Design review of a minibinder against an XRE family transcriptional regulator

The target was this sequence from an Enterobacterales XRE family transcriptional regulator: MDTFSQRLKQKRLERNMTQAQLADKAGMRQQSIQSIESGVTKRSRFLFELAAALQCDANWLMNGTKRNKAA

The starting binder had 91 residues: SEAEEERADRRFIREVIRDLRRHGTPKSRRLLRRLKRAARRDSPESRRIISRRRRAFEAFLRAMGGRLSREEFLDAVDAFIEVLSGQLEAQ

Modelled complex:
Amino acid sequence: MDTFSQRLKQKRLERNMTQAQLADKAGMRQQSIQSIESGVTKRSRFLFELAAALQCDANWLMNGTKRNKAA
Amino acid sequence: SEAEEERADRRFIREVIRDLRRHGTPKSRRLLRRLKRAARRDSPESRRIISRRRRAFEAFLRAMGGRLSREEFLDAVDAFIEVLSGQLEAQ
């Protein structure tokens, strides 16, 4: 299942970042990244910090692709 | 300073409002109403939340390097309003 947790981890690994490096760049605690990637935290007030740090679309990060508009 | 952040918050809100008005779609009008409602909060905690969320959104826009289409920008504003409203409601 394509979830916020899975998309965050995917993009982080694409950027060759550890959880600690992402946390530092986003101004977050590493534990907060761990909580998202483990599925414990399903939404984050740090969405835009994460999207900026990962240089990715924030709406995609939070909600996934919109191209699954099958009628 | 807090005064500088308040000025930056007001400028940012005005700029977003201007951009939404230029689009002139049903979606942009809905987003405009939601943004105005969210921005109306006036307490020290709400101002700090607004400032932190504004700075994060501006950093995101810079990181994207102006590569957002108009629809992608509106989607980002929608996400911003959701995050801001959720944080303001949680305090």
């Amino acid at each position: 299942m394509d979830t916020f947790s899975q998309r965050l981890k995917q993009k982080r690994l694409e950027r060759n970042m550890t959880q600690a490096q992402l946390a530092d760049k986003a101004g977050m605690r590493q534990q907060s990244i761990q909580s998202i990637e483990s599925g414990v935290t399903k939404r984050s007030r740090f969405l835009f910090e994460l999207a900026a740090a990962l240089q990715c679309d924030a709406n995609w990060l939070m909600n996934g692709t919109k191209r699954n508009k099958a009628a | 300073s807090e005064a500088e952040e308040e000025r930056a918050d007001r400028r940012f809100i005005r700029e977003v409002i201007r951009d939404l008005r230029r689009h002139g779609t049903p979606k942009s009008r809905r987003l405009l109403r939601r943004l105005k409602r969210a921005a109306r909060r006036d307490s020290p905690e709400s101002r700090r939340i607004i400032s932190r969320r504004r700075r994060a959104f501006e950093a995101f826009l810079r990181a994207m390097g102006g590569r957002l289409s108009r629809e992608e920008f509106l989607d980002a504003v929608d996400a911003f309003i959701e995050v801001l409203s959720g944080q303001l409601e949680a305090q």

The site ran from target Ser44 to Met62, with a hydrophobic patch of Leu47, Phe48, Ala51 and Ala52 bordered by Arg45, Glu49, Gln55, Asp57 and Asn59. The binder met it with helices 3 and 4. All structures and mutation effects were computed predictions, not measurements. Each design was made from and compared with the baseline, the best design up to that point.

Design 1. The takeaway for A56D was that predicted binding deteriorated sharply. Binder Ala56, in helix 3, had rested against target Glu49, and with aspartate there the complex could not be modelled reliably. Placing one carboxylate beside another may have caused repulsion, crowding or both.

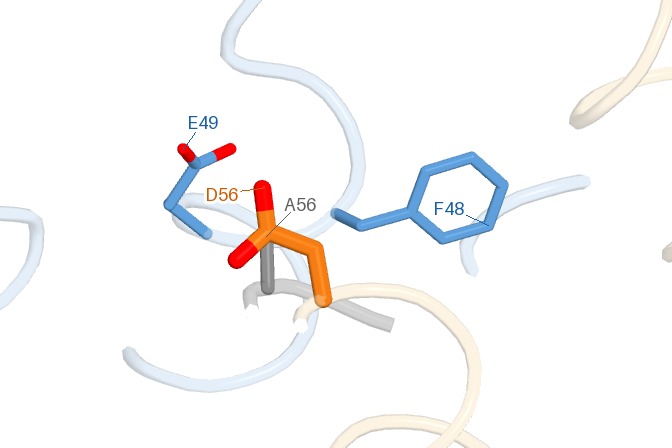
A56D is shown with the old side chain in gray, the new one in orange, and target Phe48 and Glu49 in blue. These views use one predicted model apiece and draw its polar contacts as dashes; the text goes by what most predictions agree on, which may be fewer bonds.

Design 2. In models of the complex, M64S with Q87F bound far less favorably than the baseline. Binder Met64 in helix 3 had touched target Cys56, and binder Gln87 in helix 4 had lain against target Arg45. No dependable binding arrangement emerged, and neither mutation could be blamed alone.

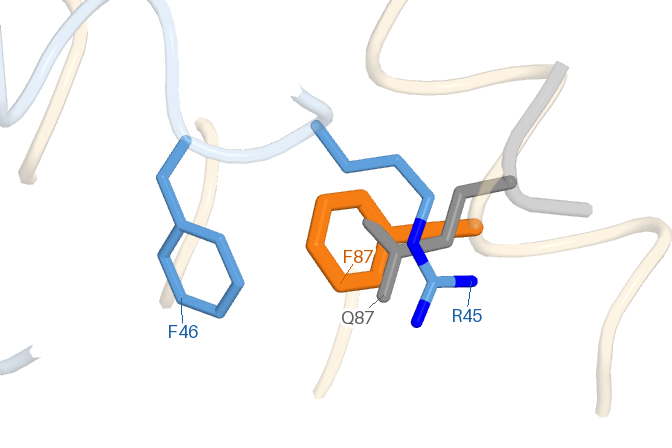
Q87F is shown with target Arg45 and Phe46.

Design 3. A56N pushed predicted binding steeply downward. Like aspartate, neutral asparagine beside target Glu49 left the binder's placement uncertain. Charge alone therefore seemed an insufficient explanation, and the position probably had little tolerance for a larger, polar side chain.

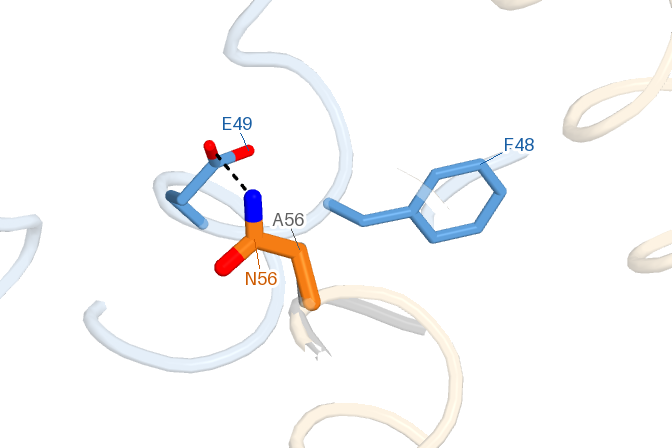
A56N is shown with target Phe48 and Glu49.

Design 4. For A63F with E72K, the result was a large loss of predicted binding. Binder residue 63, in helix 3, traded its contact with target Ala52 for Gln55, and binder Met64 lost target Cys56. In helix 4, lysine removed a like-charge pairing with target Asp57 but hardly reached that residue. Neither this relief nor a new backbone hydrogen bond from binder Asp75 to target Asn59 was enough to compensate.

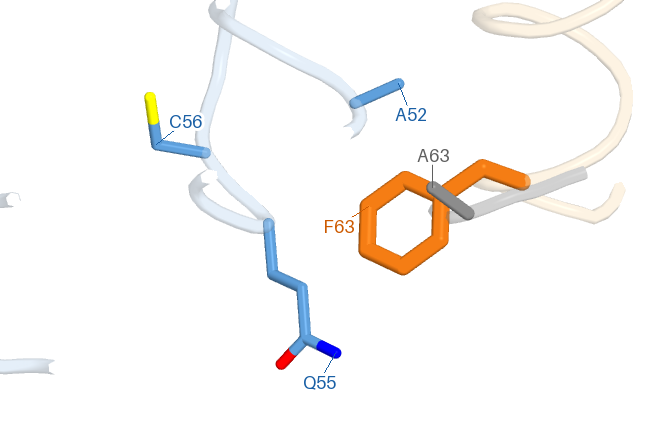
A63F is shown with target Ala52, Gln55 and Cys56.

Design 5. When modelled with the target, F57I bound much less favorably than the baseline. Binder Phe57, in helix 3, had packed against target Phe48, and the mutant gave no trustworthy complex. Isoleucine is also hydrophobic, so the ring's reach or flat shape probably mattered.

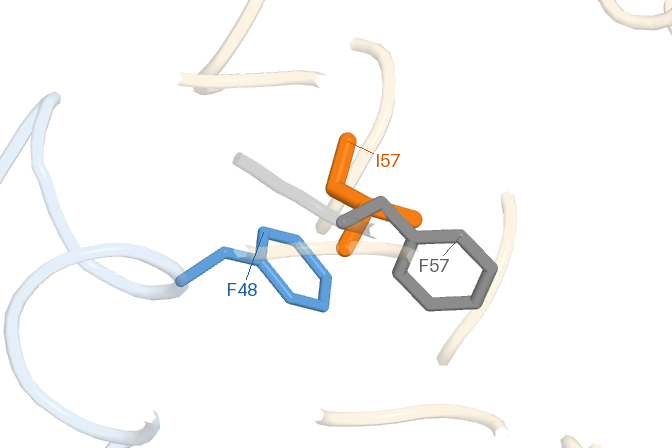
F57I is shown with target Phe48.

Design 6. F80I drove predicted binding far down. Binder Phe80 had met the same target Phe48 from helix 4, and again the mutant could not be placed with confidence. The target ring appeared to favor an aromatic partner from each helix.

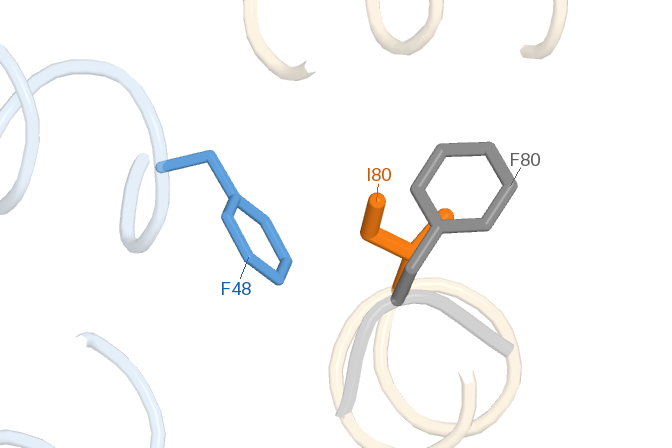
F80I, laid onto the earlier design's pose, is shown with target Phe48.

Design 7. The takeaway for A63Y with V83Q was a severe drop in expected binding. Binder Tyr63 kept target Ala52 and added Gln55, while binder Gln83, in helix 4, kept target Leu47 but lost Arg45. Binder Gln87 gained a hydrogen bond to the target Arg45 backbone. Bulk at position 63 or polarity at position 83 could have outweighed those gains.

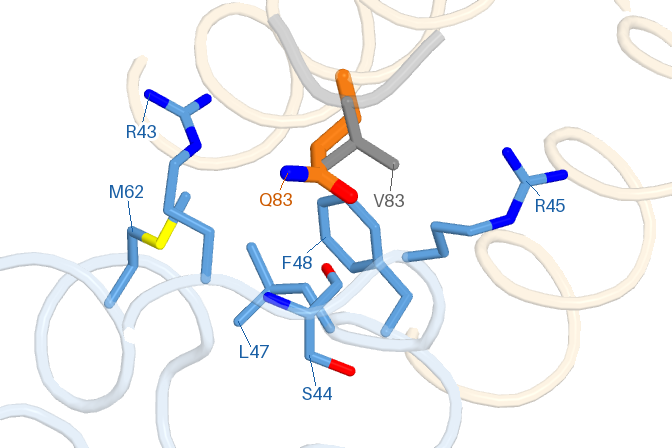
V83Q is shown with nearby target residues, including Arg45, Leu47 and Phe48.

Design 8. In the computed complex, A63L with Q87L bound less favorably than the baseline. Binder Leu63 touched target Ala52 and Gln55, and binder Leu87 still lay against target Arg45, but binder Ala79 lost target Phe48. A larger residue 63 may have shifted the helices, although it was never tested alone.

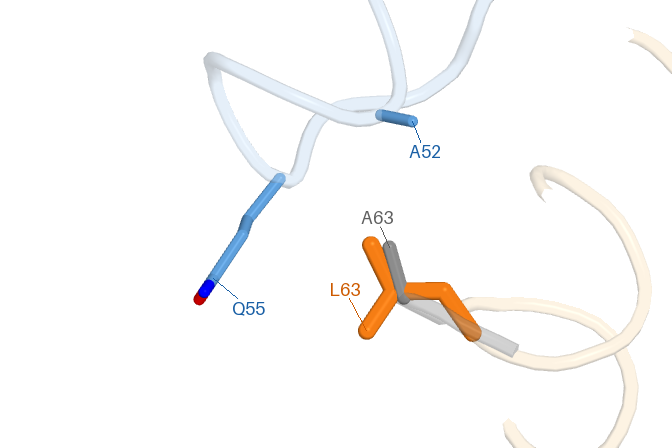
A63L is shown with target Ala52 and Gln55.

Design 9. Q87E pushed predicted binding upward. Glutamate kept the packing against target Arg45 and added a salt bridge to it, the likely source of the gain, since it supplied an opposite charge with almost no change in shape. Binder Phe60 also exchanged a contact with target Asp57 for one with Ala52. Q87E was carried forward into the baseline.

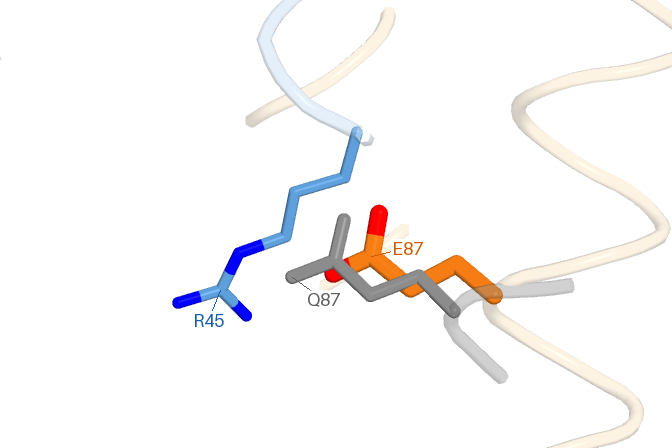
Q87E is shown with target Arg45.

Design 10. With F57D and D75Y together, predicted binding deteriorated greatly. The first mutation replaced a ring beside target Phe48 with a charge, which is costly to bury. The second enlarged binder Asp75 in helix 4, which had touched target Asn59 and made a backbone hydrogen bond to it. No reliable complex formed in the model, and the two effects could not be separated.

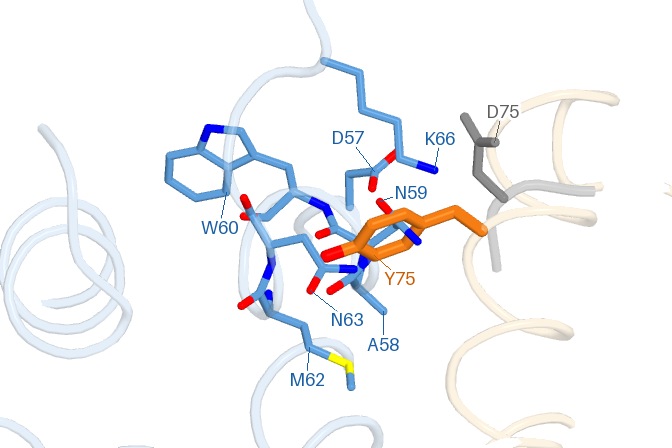
D75Y, laid onto the earlier design's pose, is shown with target residues including Asp57, Asn59 and Trp60.

Design 11. In models of the complex, M64Q bound far less favorably than the baseline. Binder Met64 had nestled against target Gln55 and Cys56, whereas glutamine only grazed Cys56. Binder Glu72 no longer sat near the like charge of target Asp57, but that did not rescue the design. As glutamine is similar in length, methionine's nonpolar character seemed to be what counted.

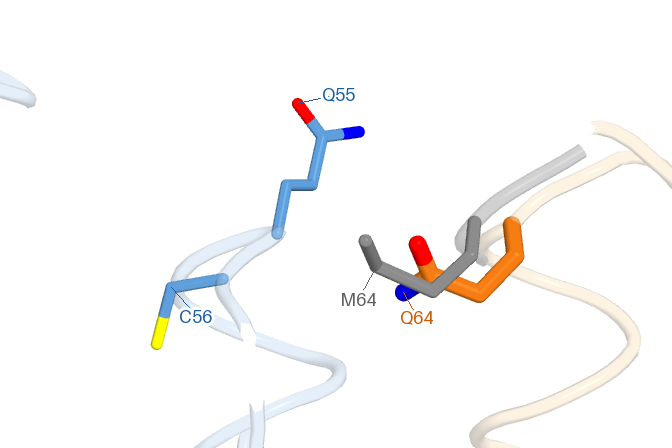
M64Q is shown with target Gln55 and Cys56.

Design 12. F80V sent computed binding sharply downward. Valine still touched target Phe48, so the contacts alone did not explain the loss. Together with F80I, the result suggested that a smaller, branched side chain could not replace the broad face of the ring.

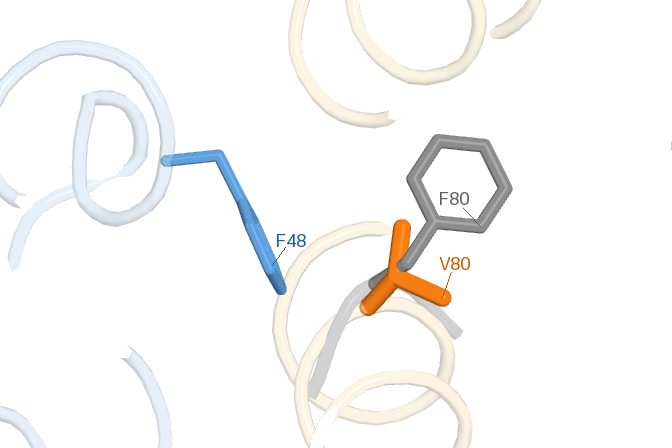
F80V is shown with target Phe48.

Design 13. The takeaway for I17M with H23R was that predicted binding improved. Both positions lay in binder helix 1 and had no persistent contact with the target before or after, so the contacts offered no explanation. Both mutations entered the baseline, with neither credited individually.

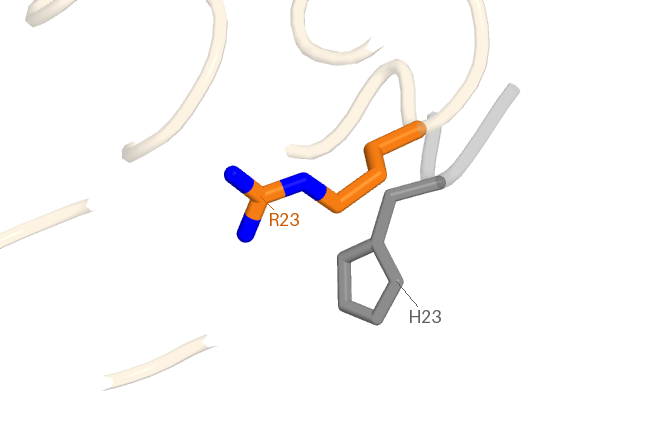
H23R is shown with the old binder laid onto the new pose and no target residue near enough to draw.

Design 14. When modelled with the target, R53Q with R67K bound about as favorably as the baseline. Binder residue 53, in helix 3, lost its salt bridge to target Glu49 but kept its hydrogen bond to the target Arg45 backbone. Binder loop residue 67 gave up a marginal contact with target Gln55, which gained a hydrogen bond from the binder Ala63 backbone. The salt bridge appeared dispensable or compensated, and neither mutation was kept.

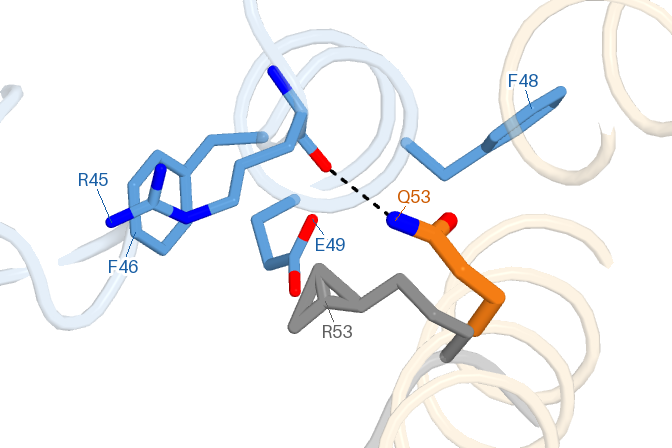
R53Q is shown with target Arg45, Phe46, Phe48 and Glu49.

Design 15. A76N moved predicted binding upward. Binder Ala76, in helix 4, had only brushed target Phe48. Asparagine hydrogen-bonded to target Asp57 and to the backbone of target Ala58 and Asn59, and packed against Asn59. Binder Phe60 regained target Asp57, and binder Ala79 reached target Asn59. An amide both donates and accepts hydrogen bonds, which probably suited this polar edge of the site. A76N joined the baseline.

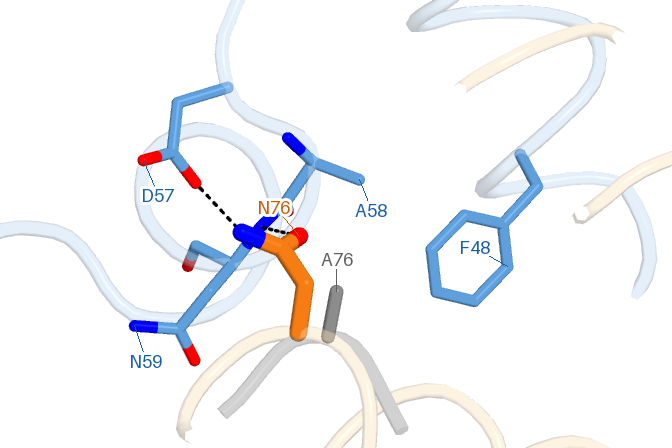
A76N is shown with target Phe48, Asp57, Ala58 and Asn59.

Design 16. For R53Q with S85L, predicted binding held roughly steady. Binder Gln53 kept the hydrogen bond to the target Arg45 backbone, shedding both the salt bridge to target Glu49 and a like-charge approach to Arg45. Binder Arg52 took up both interactions, perhaps cancelling the change, and binder Ala56 gained contact with target Phe48. Binder residue 85, in helix 4, made no lasting target contact in either form. The baseline was retained.

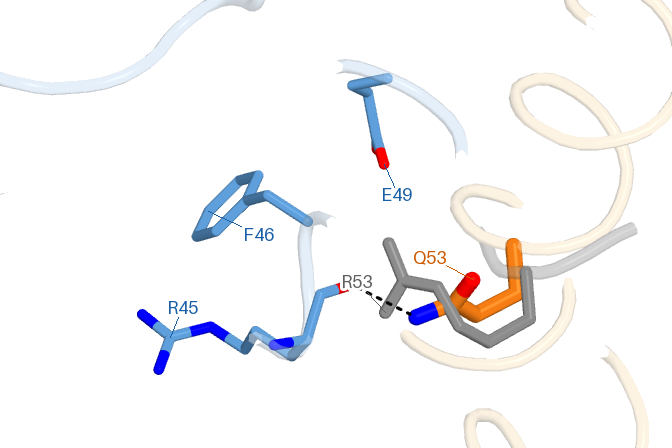
R53Q is shown with target Arg45, Phe46 and Glu49.

The best overall was design 15, which carried I17M, H23R, A76N and Q87E. Its interface was modelled with confidence, and its predicted binding was far better than that of the starting binder.

Its sequence was: SEAEEERADRRFIREVMRDLRRRGTPKSRRLLRRLKRAARRDSPESRRIISRRRRAFEAFLRAMGGRLSREEFLDNVDAFIEVLSGELEAQ

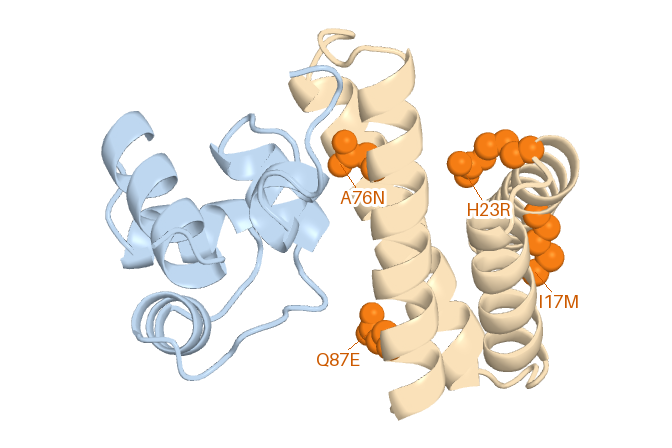
The final complex is shown with the target in pale blue, the binder in pale orange and the mutated side chains as orange spheres.

The predictions favored an aromatic core around target Phe48, formed by binder Phe57, Phe80 and the untested Phe60. Beside it they favored a small Ala56 against target Glu49 and a nonpolar Met64 against target Gln55 and Cys56. Binder Ala63 on target Ala52 and binder Val83 on target Arg45 and Leu47 also seemed worth keeping, although they were changed only in paired mutations.

At the rim, the models preferred matched polar groups: glutamate at binder position 87 for target Arg45, and asparagine at binder position 76 for target Asp57 through Asn59. Binder position 53 accepted arginine or glutamine, both of which reached the target Arg45 backbone. The predictions argued against replacing the rings at binder positions 57 and 80 with smaller side chains, against polar residues at 56 or 64 and, less certainly, against bulk at 63.